# Design review: a nanobody against a Collinsella HPr domain-containing protein

The target was an HPr domain-containing protein from Collinsella.

Target sequence, possibly a single domain: MLAACRAMGRGRAVELRRCRVVITFSHTITTPQGLHARPVVVICRAVLDHLSSVSVQLGERGASGSDMVGLMGLDGRGGDTLTFTIDGPDEHEVATEIRAICTQML

Starting nanobody, numbered sequentially like the target: QVQLVESGGGSVQPGGSLRLSCVVSGYGISPDSVGWFRQVPGKGLEWVSGIEIDSGRTYYADSVKGRFTISQDNAKNTVYLQMNSLKPEDTAMYYCAALVLNLRTGRRGLYWGKGTQVTVSS

The predicted pose of the binder on its target:
Amino acid sequence: MLAACRAMGRGRAVELRRCRVVITFSHTITTPQGLHARPVVVICRAVLDHLSSVSVQLGERGASGSDMVGLMGLDGRGGDTLTFTIDGPDEHEVATEIRAICTQML
Amino acid sequence: QVQLVESGGGSVQPGGSLRLSCVVSGYGISPDSVGWFRQVPGKGLEWVSGIEIDSGRTYYADSVKGRFTISQDNAKNTVYLQMNSLKPEDTAMYYCAALVLNLRTGRRGLYWGKGTQVTVSS
Repeated sequence: MLAACRAMGRGRAVELRRCRVVITFSHTITTPQGLHARPVVVICRAVLDHLSSVSVQLGERGASGSDMVGLMGLDGRGGDTLTFTIDGPDEHEVATEIRAICTQML
Repeated sequence: QVQLVESGGGSVQPGGSLRLSCVVSGYGISPDSVGWFRQVPGKGLEWVSGIEIDSGRTYYADSVKGRFTISQDNAKNTVYLQMNSLKPEDTAMYYCAALVLNLRTGRRGLYWGKGTQVTVSS
């Protein structure tokens, strides 16, 4: 059964519509190597092995979590904060995996 | 089946040049992006360069900027890495990797080549 939710309106009637809970979380890079090749490969494999979409933001720059080239292009360095947005049917599983990768490798 | 085949590796002296090729083959496929990685003995996997196929946007690791150039020939489904001013620290096994769209299924996959050895020594 699909969950329904109501968007908050500012003095207007708000149409009820189907909404999804997306997972958003941030991680501040603690390693001197930053967002380097190894964690990027592991993230990409995790995303590609699942159904949910993942986007990664660093400031105003973004990349798909499935795209190694785009992720490397973010040029994440120690002290930078990455924001992950995960949306899909297995989003909780993907979020758990990405959090573990961040804790272990970033 | 998607296959990536690297070629163009070999031995050169410091200051020399090599051009690596990565041929992406398969039925009904469209590469989204192609990257080069290398593995140096005693070190982990290292990013080198990448290209987004549709936009042509290129990216380089700091260690290779100004010396390496990535390019593409989409008619041949081939990505090149021109490596100039080679140094002994560039010695590694070089791998290409690609994010590839399967046009029949609409699904994407990540594929790796088997690597080509580059050796820079006097």

Every structure and outcome here reflects a computed view of the interface, and none was measured in a lab.

## The CDR loops along target Leu48, Asp67 and Val69

Round 1 gave the binder threonine in place of Gly50 and proline in place of Arg108, which had grazed target Val69 and Leu48, respectively. The pair amounted to a large downgrade to predicted binding. No reliable pose emerged, perhaps because threonine crowded Val69 or proline distorted CDR3.

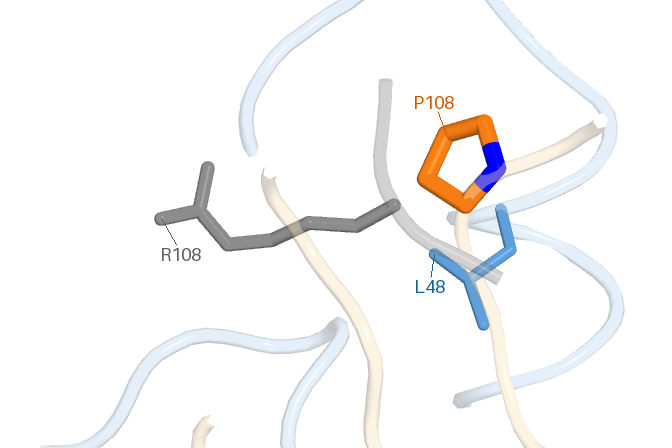
Proline (orange) in place of binder Arg108 (gray), laid onto the earlier pose beside target Leu48 (blue). Dashes in these pictures mark polar contacts in a single prediction; the discussion ignores those that don't recur across predictions.

Round 2 tried phenylalanine in place of Ala97, which had brushed target Met68, and lysine in place of Leu99, which had rested against target Leu48 and Asp67. Predicted affinity fell sharply. The complex could not be modelled with confidence; an oversized ring or a partly buried charge may have been responsible.

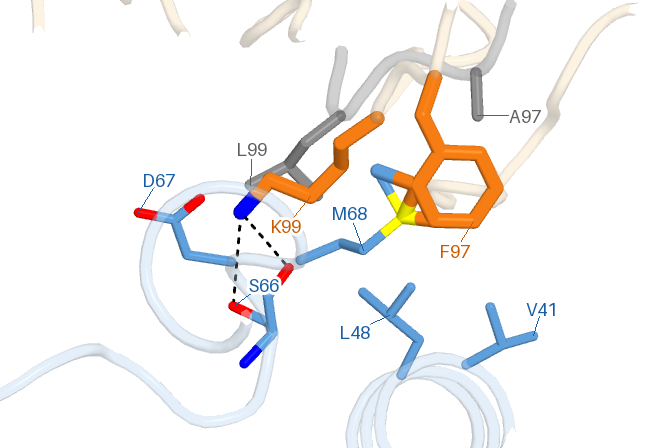
Lysine in place of binder Leu99 and phenylalanine in place of Ala97, with target Leu48, Asp67 and Met68.

Round 3 put arginine in place of Leu101, which had no steady target contact, and lysine in place of Arg108, at the edge of target Leu48. The variant's computed affinity was higher than the starting design's, and it became the running best, carrying both changes forward. Arg101 found no steady partner and Lys108 only grazed Leu48, so the contacts did not explain the gain.

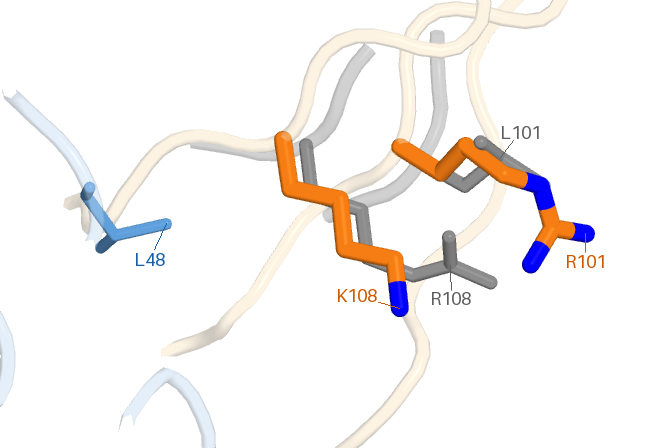
Lysine in place of binder Arg108 and arginine in place of Leu101, with target Leu48.

Round 4 introduced isoleucine in place of Ser33 and glutamine in place of Arg107. The serine had hydrogen-bonded to target Asp67 and lain against Val69, while the arginine had skimmed target Leu48 and Leu51. This was a major downgrade to modelled binding. The pose was uncertain, possibly because isoleucine had no hydroxyl to offer Asp67.

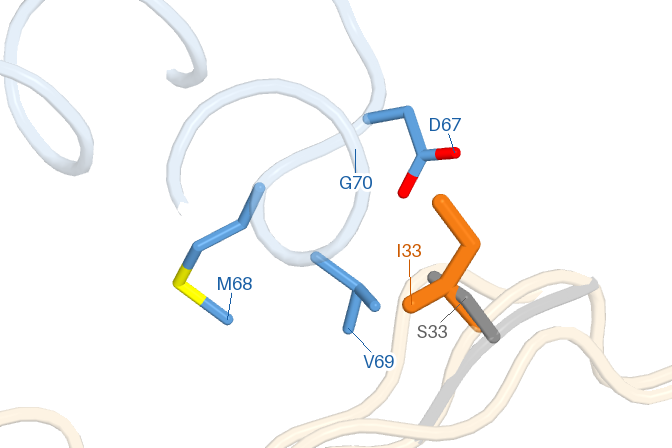
Isoleucine in place of binder Ser33, overlaid on the earlier pose near target Asp67 and Val69.

Round 5 tested lysine in place of Ser33, the partner of target Asp67, and valine in place of Gly109, which had lightly touched target Leu48. Expected affinity was greatly reduced, and no dependable pose was found. Although lysine could complement an aspartate, it may have been too long here, or valine may have restricted CDR3.

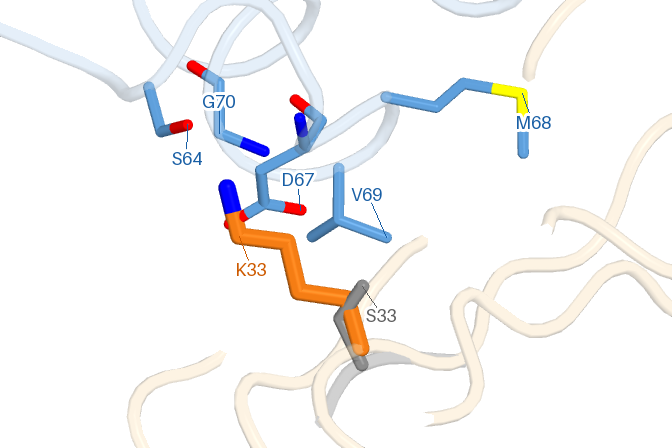
Lysine in place of binder Ser33, laid onto the earlier pose near target Ser64, Asp67 and Val69.

## The CDR3 leucines and their surroundings

Round 6 put arginine in place of both Ile51, which had grazed target Val69, and Leu110, which had leaned on target Met68. Against the running best, predicted affinity was far lower. No trustworthy contacts could be read, but a charge on the nonpolar surface around Met68 was a plausible cost.

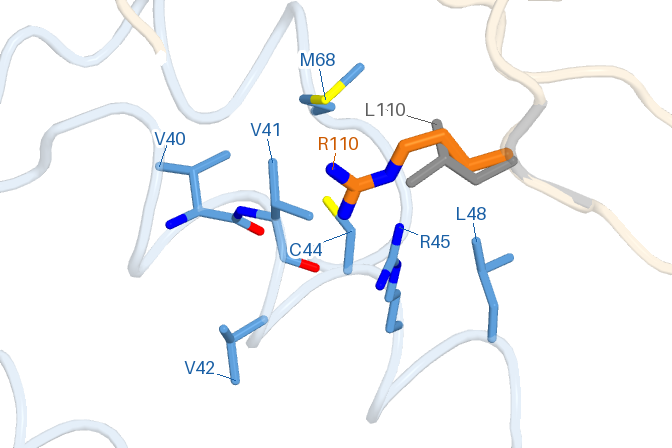
Arginine in place of binder Leu110, overlaid on the earlier pose among target Val41, Arg45 and Met68.

Round 7 used isoleucine in place of Leu99 and phenylalanine in place of Leu110. The first leucine had met target Leu48 and Asp67, the second Met68. Together the changes were a steep downgrade to predicted binding. Phe110 lay against target Val41, Arg45 and Met68, and binder Phe37 reached Val41, but Ile99 made only glancing contacts. Binder Ser33 lost its hydrogen bond to Asp67, and binder Trp47 left target Val69. Shape therefore seemed to matter as well as hydrophobicity.

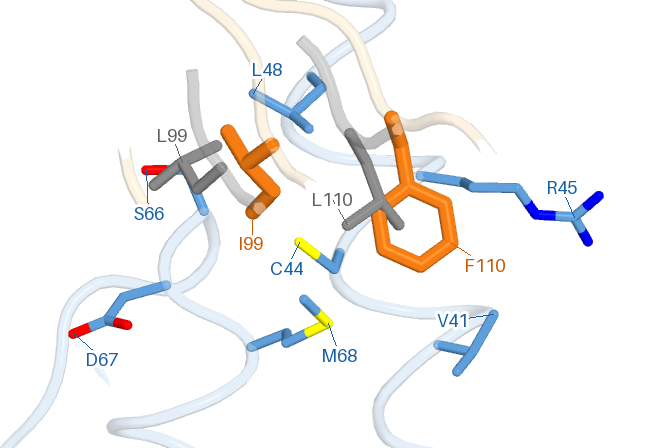
Phenylalanine in place of binder Leu110 and isoleucine in place of Leu99, with target Val41, Arg45, Leu48 and Met68.

Round 8 combined aspartate in place of Tyr59, which had covered target Val69 and Gly73, with phenylalanine in place of Leu99, the neighbour of target Leu48 and Asp67. Computed affinity dropped greatly, leaving no credible pose. Aspartate probably gave up useful packing, and the new ring may have fitted poorly.

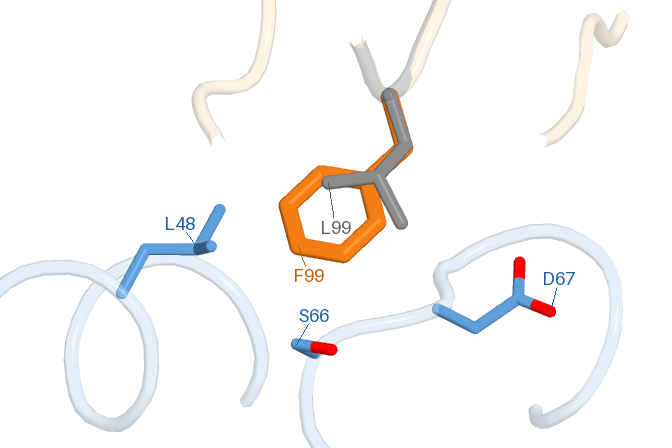
Phenylalanine in place of binder Leu99, laid onto the earlier pose beside target Leu48, Ser66 and Asp67.

## The surface around target Met68 and Val69

Round 9 brought phenylalanine in place of Ser33, which had bonded to target Asp67, and tryptophan in place of Ile51, which had brushed target Val69. Modelled affinity was far below that of the running best. The binder could not be placed reliably, suggesting too much bulk, a missing hydrogen bond, or both.

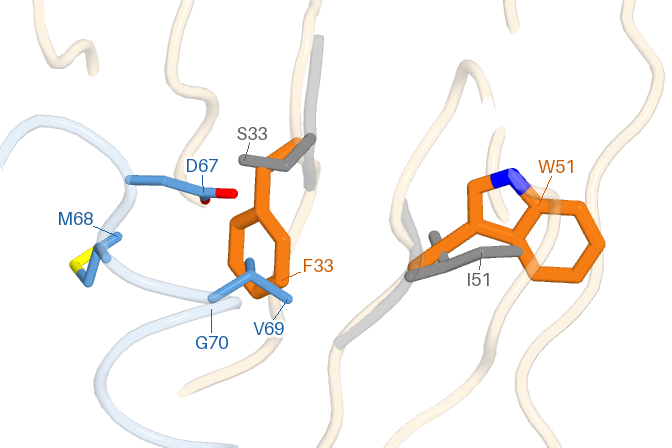
Phenylalanine in place of binder Ser33 and tryptophan in place of Ile51, overlaid on the earlier pose near target Asp67 and Val69.

Round 10 paired alanine in place of Val34, marginally in contact with target Val69, with aspartate in place of Tyr59, which had lain across Val69 and Gly73. The result was a severe downgrade to expected binding, with an unresolved pose. Aspartate may have suited that uncharged patch poorly, while alanine may have loosened the nanobody's core.

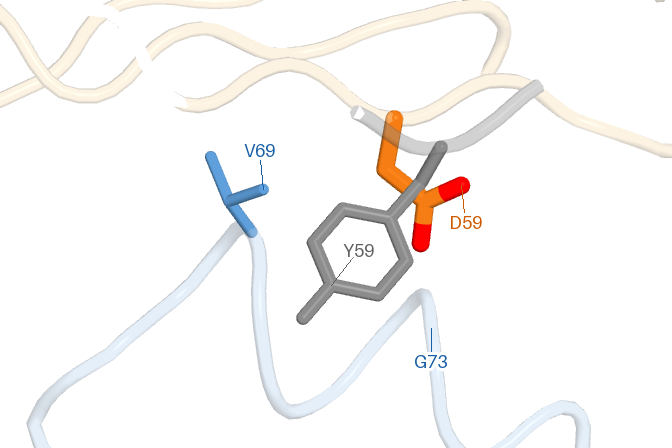
Aspartate in place of binder Tyr59, with target Val69 and Gly73.

Round 11 set tyrosine in place of Ala97 and glutamine in place of Arg107. The alanine had skimmed target Met68, and the arginine target Leu48 and Leu51. Predicted affinity was much reduced, and no convincing complex formed. As in round 2, an aromatic ring at 97 may have been too large, though neither round isolated it.

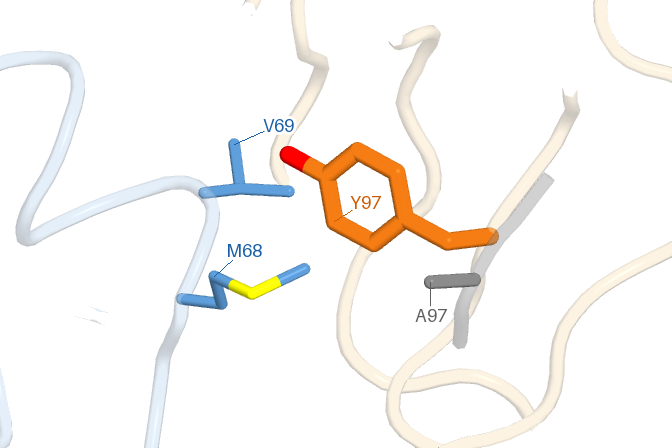
Tyrosine in place of binder Ala97, with target Met68 and Val69.

Round 12 put serine in place of Glu52, whose negative charge had sat close to target Asp67, and leucine in place of Ala97, at the fringe of target Met68. Computed affinity was higher than the running best's, and both changes were carried forward. Ser52 made no steady contact, while Leu97 settled against Met68. Binder Phe37 gained target Met72, and binder Trp112 lost target Val41. Relief of charge repulsion was a plausible reason, but could not be separated from the new packing.

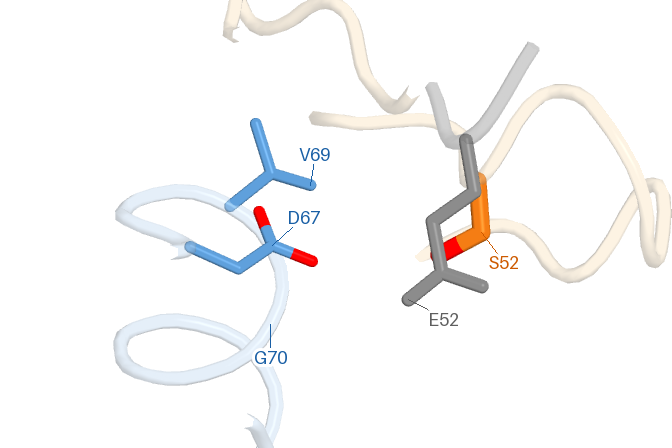
Serine in place of binder Glu52, with target Asp67, Val69 and Gly70.

Round 13 tried glutamate in place of Tyr59, which had rested on target Val69 and Gly73, and valine in place of Leu110, by then only brushing target Cys44, Leu48, Ser66 and Met68. This counted as a large downgrade to modelled binding. The pose shifted: Glu59 kept the tyrosine's partners, Val110 met target Val41, and binder Lys108 pressed on Leu48. However, binder Ser33 lost its bond to target Asp67, and both it and binder Trp47 came off Val69. Those losses probably outweighed the gains.

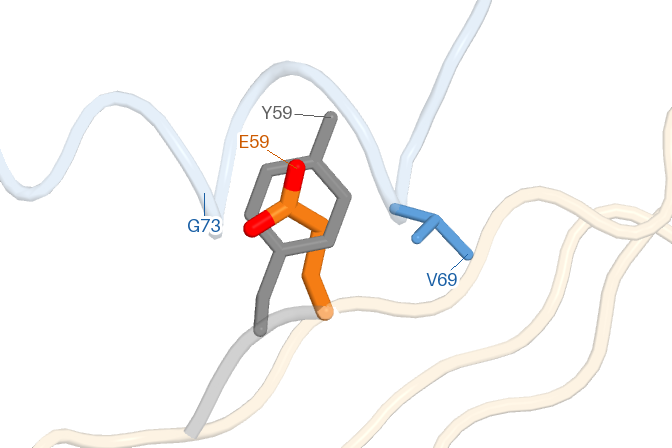
Glutamate in place of binder Tyr59, with target Val69 and Gly73.

Round 14 introduced threonine in place of Gly50 and leucine in place of Ile51, both of which had grazed target Val69. Expected affinity fell steeply, and the pose was unreliable. Together with round 1, this suggested little room for a side chain at 50, although threonine was never tested alone.

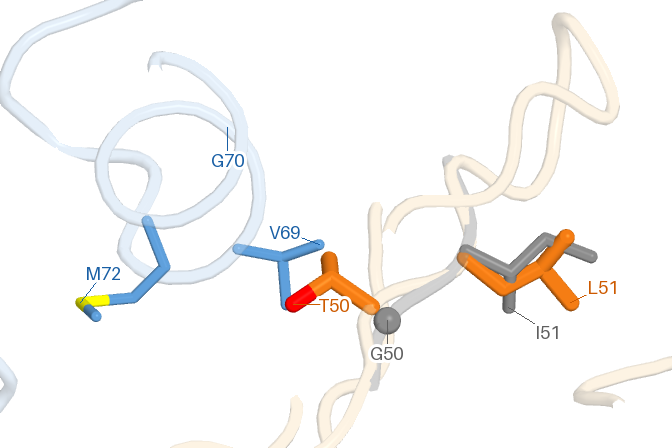
Threonine in place of binder Gly50 and leucine in place of Ile51, laid onto the earlier pose near target Val69 and Met72.

Round 15 tested arginine in place of Gly35, which had just reached target Val69, and glutamate in place of Tyr59, which had covered Val69 and Gly73. Predicted affinity was far lower than for the running best. No clear pose emerged, plausibly because two charges now crowded a nonpolar valine.

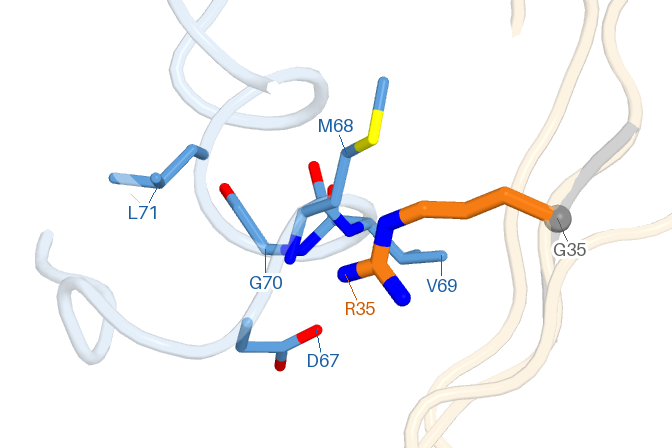
Arginine in place of binder Gly35, overlaid on the earlier pose near target Asp67, Met68 and Val69.

Round 16 put glutamate in place of Asp32, which had no steady target partner, and restored alanine in place of Leu97, which had pressed on target Met68. The pair was an upgrade to predicted binding and became the running best. Glu32 also lacked a steady partner, and Ala97 merely grazed Met68. Binder Trp112 regained target Val41, and binder Asp62 no longer sat near the like charge of target Asp75. These indirect effects may have helped, but neither change could be credited alone.

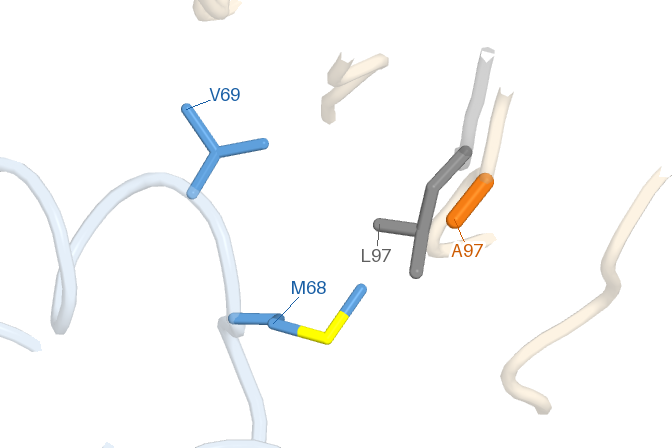
Alanine in place of binder Leu97, with target Met68 and Val69.

## Between target Leu48 and Gly73

Round 17 used threonine in place of Gly35 and lysine in place of Gly109, which had skimmed target Val69 and Leu48, respectively. Computed affinity was sharply reduced, with no dependable pose. The glycines may have provided clearance or backbone freedom that larger residues could not.

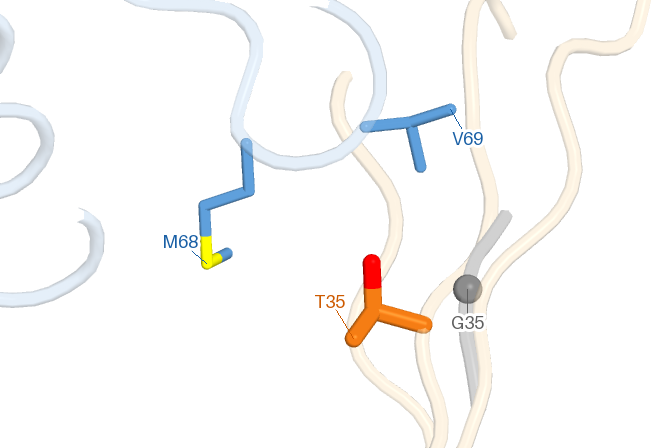
Threonine in place of binder Gly35, with target Met68 and Val69.

Round 18 put phenylalanine in place of both Tyr59, which had lain on target Val69 and Gly73, and Leu99, then seated against target Leu48, Ser66 and Asp67. Modelled affinity came out far below the running best's. Phe59 kept only Gly73, and Phe99 exchanged Leu48 for target Ser64. Binder Leu45 and Trp112 lost target Ala37 and Val41, respectively, while binder Arg57 and Lys65 approached target Arg61 and Arg77. Lost nonpolar packing and repulsion between positive charges probably both contributed.

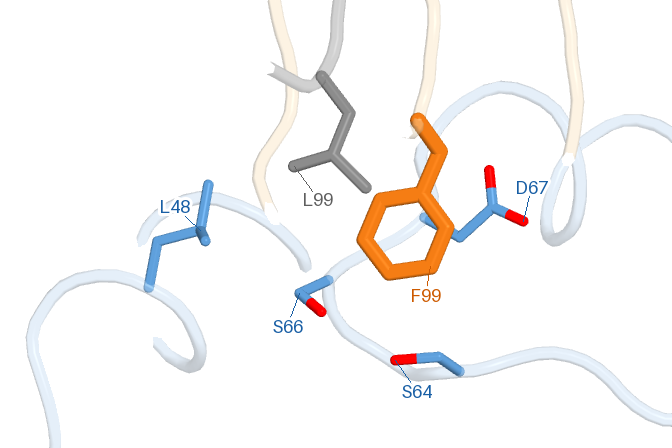
Phenylalanine in place of binder Leu99, with target Leu48, Ser64, Ser66 and Asp67.

## The whole interface

The overall best came from round 16 and was predicted to bind far better than the start, with a confidently modelled interface. It carried glutamate in place of Asp32, serine in place of Glu52, arginine in place of Leu101 and lysine in place of Arg108.

Final sequence: QVQLVESGGGSVQPGGSLRLSCVVSGYGISPESVGWFRQVPGKGLEWVSGISIDSGRTYYADSVKGRFTISQDNAKNTVYLQMNSLKPEDTAMYYCAALVRNLRTGRKGLYWGKGTQVTVSS

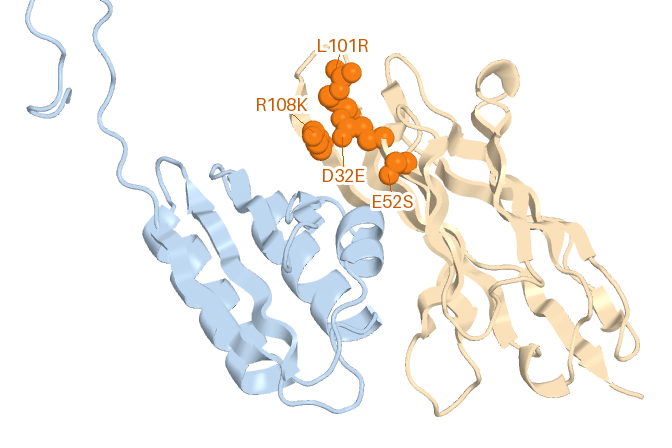
The final complex, with the target pale blue, the binder pale orange and side chains that differ from the start as orange spheres.

The predictions favored a largely nonpolar binder face around target Met68 and Val69. In the framework, Phe37 and Leu45 covered target Ala37, Phe37 and Trp112 met Met68, Trp112 reached target Val41, and Trp47 spanned target Val69 and Met72. The loops did best with tyrosine at 59 against target Val69 and Gly73, leucine at 99 against target Leu48, Ser66 and Asp67, and leucine at 110 against Met68. Two polar links completed the interface: the small hydroxyl side chain of binder Ser33 bonded to target Asp67, and binder Asp62 formed a salt bridge with target Arg77. The framework contact residues were never varied, and all changes came in pairs, so individual preferences remained inferences.

The predictions disfavored bulk at binder position 33, replacement of the glycines at 35, 50 and 109, acids at 59, aromatic rings at 97, and charged, aromatic or beta-branched substitutes for the leucines at 99 and 110. They favored designs that kept the central contacts and changed the margins, including a small neutral residue at binder position 52, where an acid had faced target Asp67.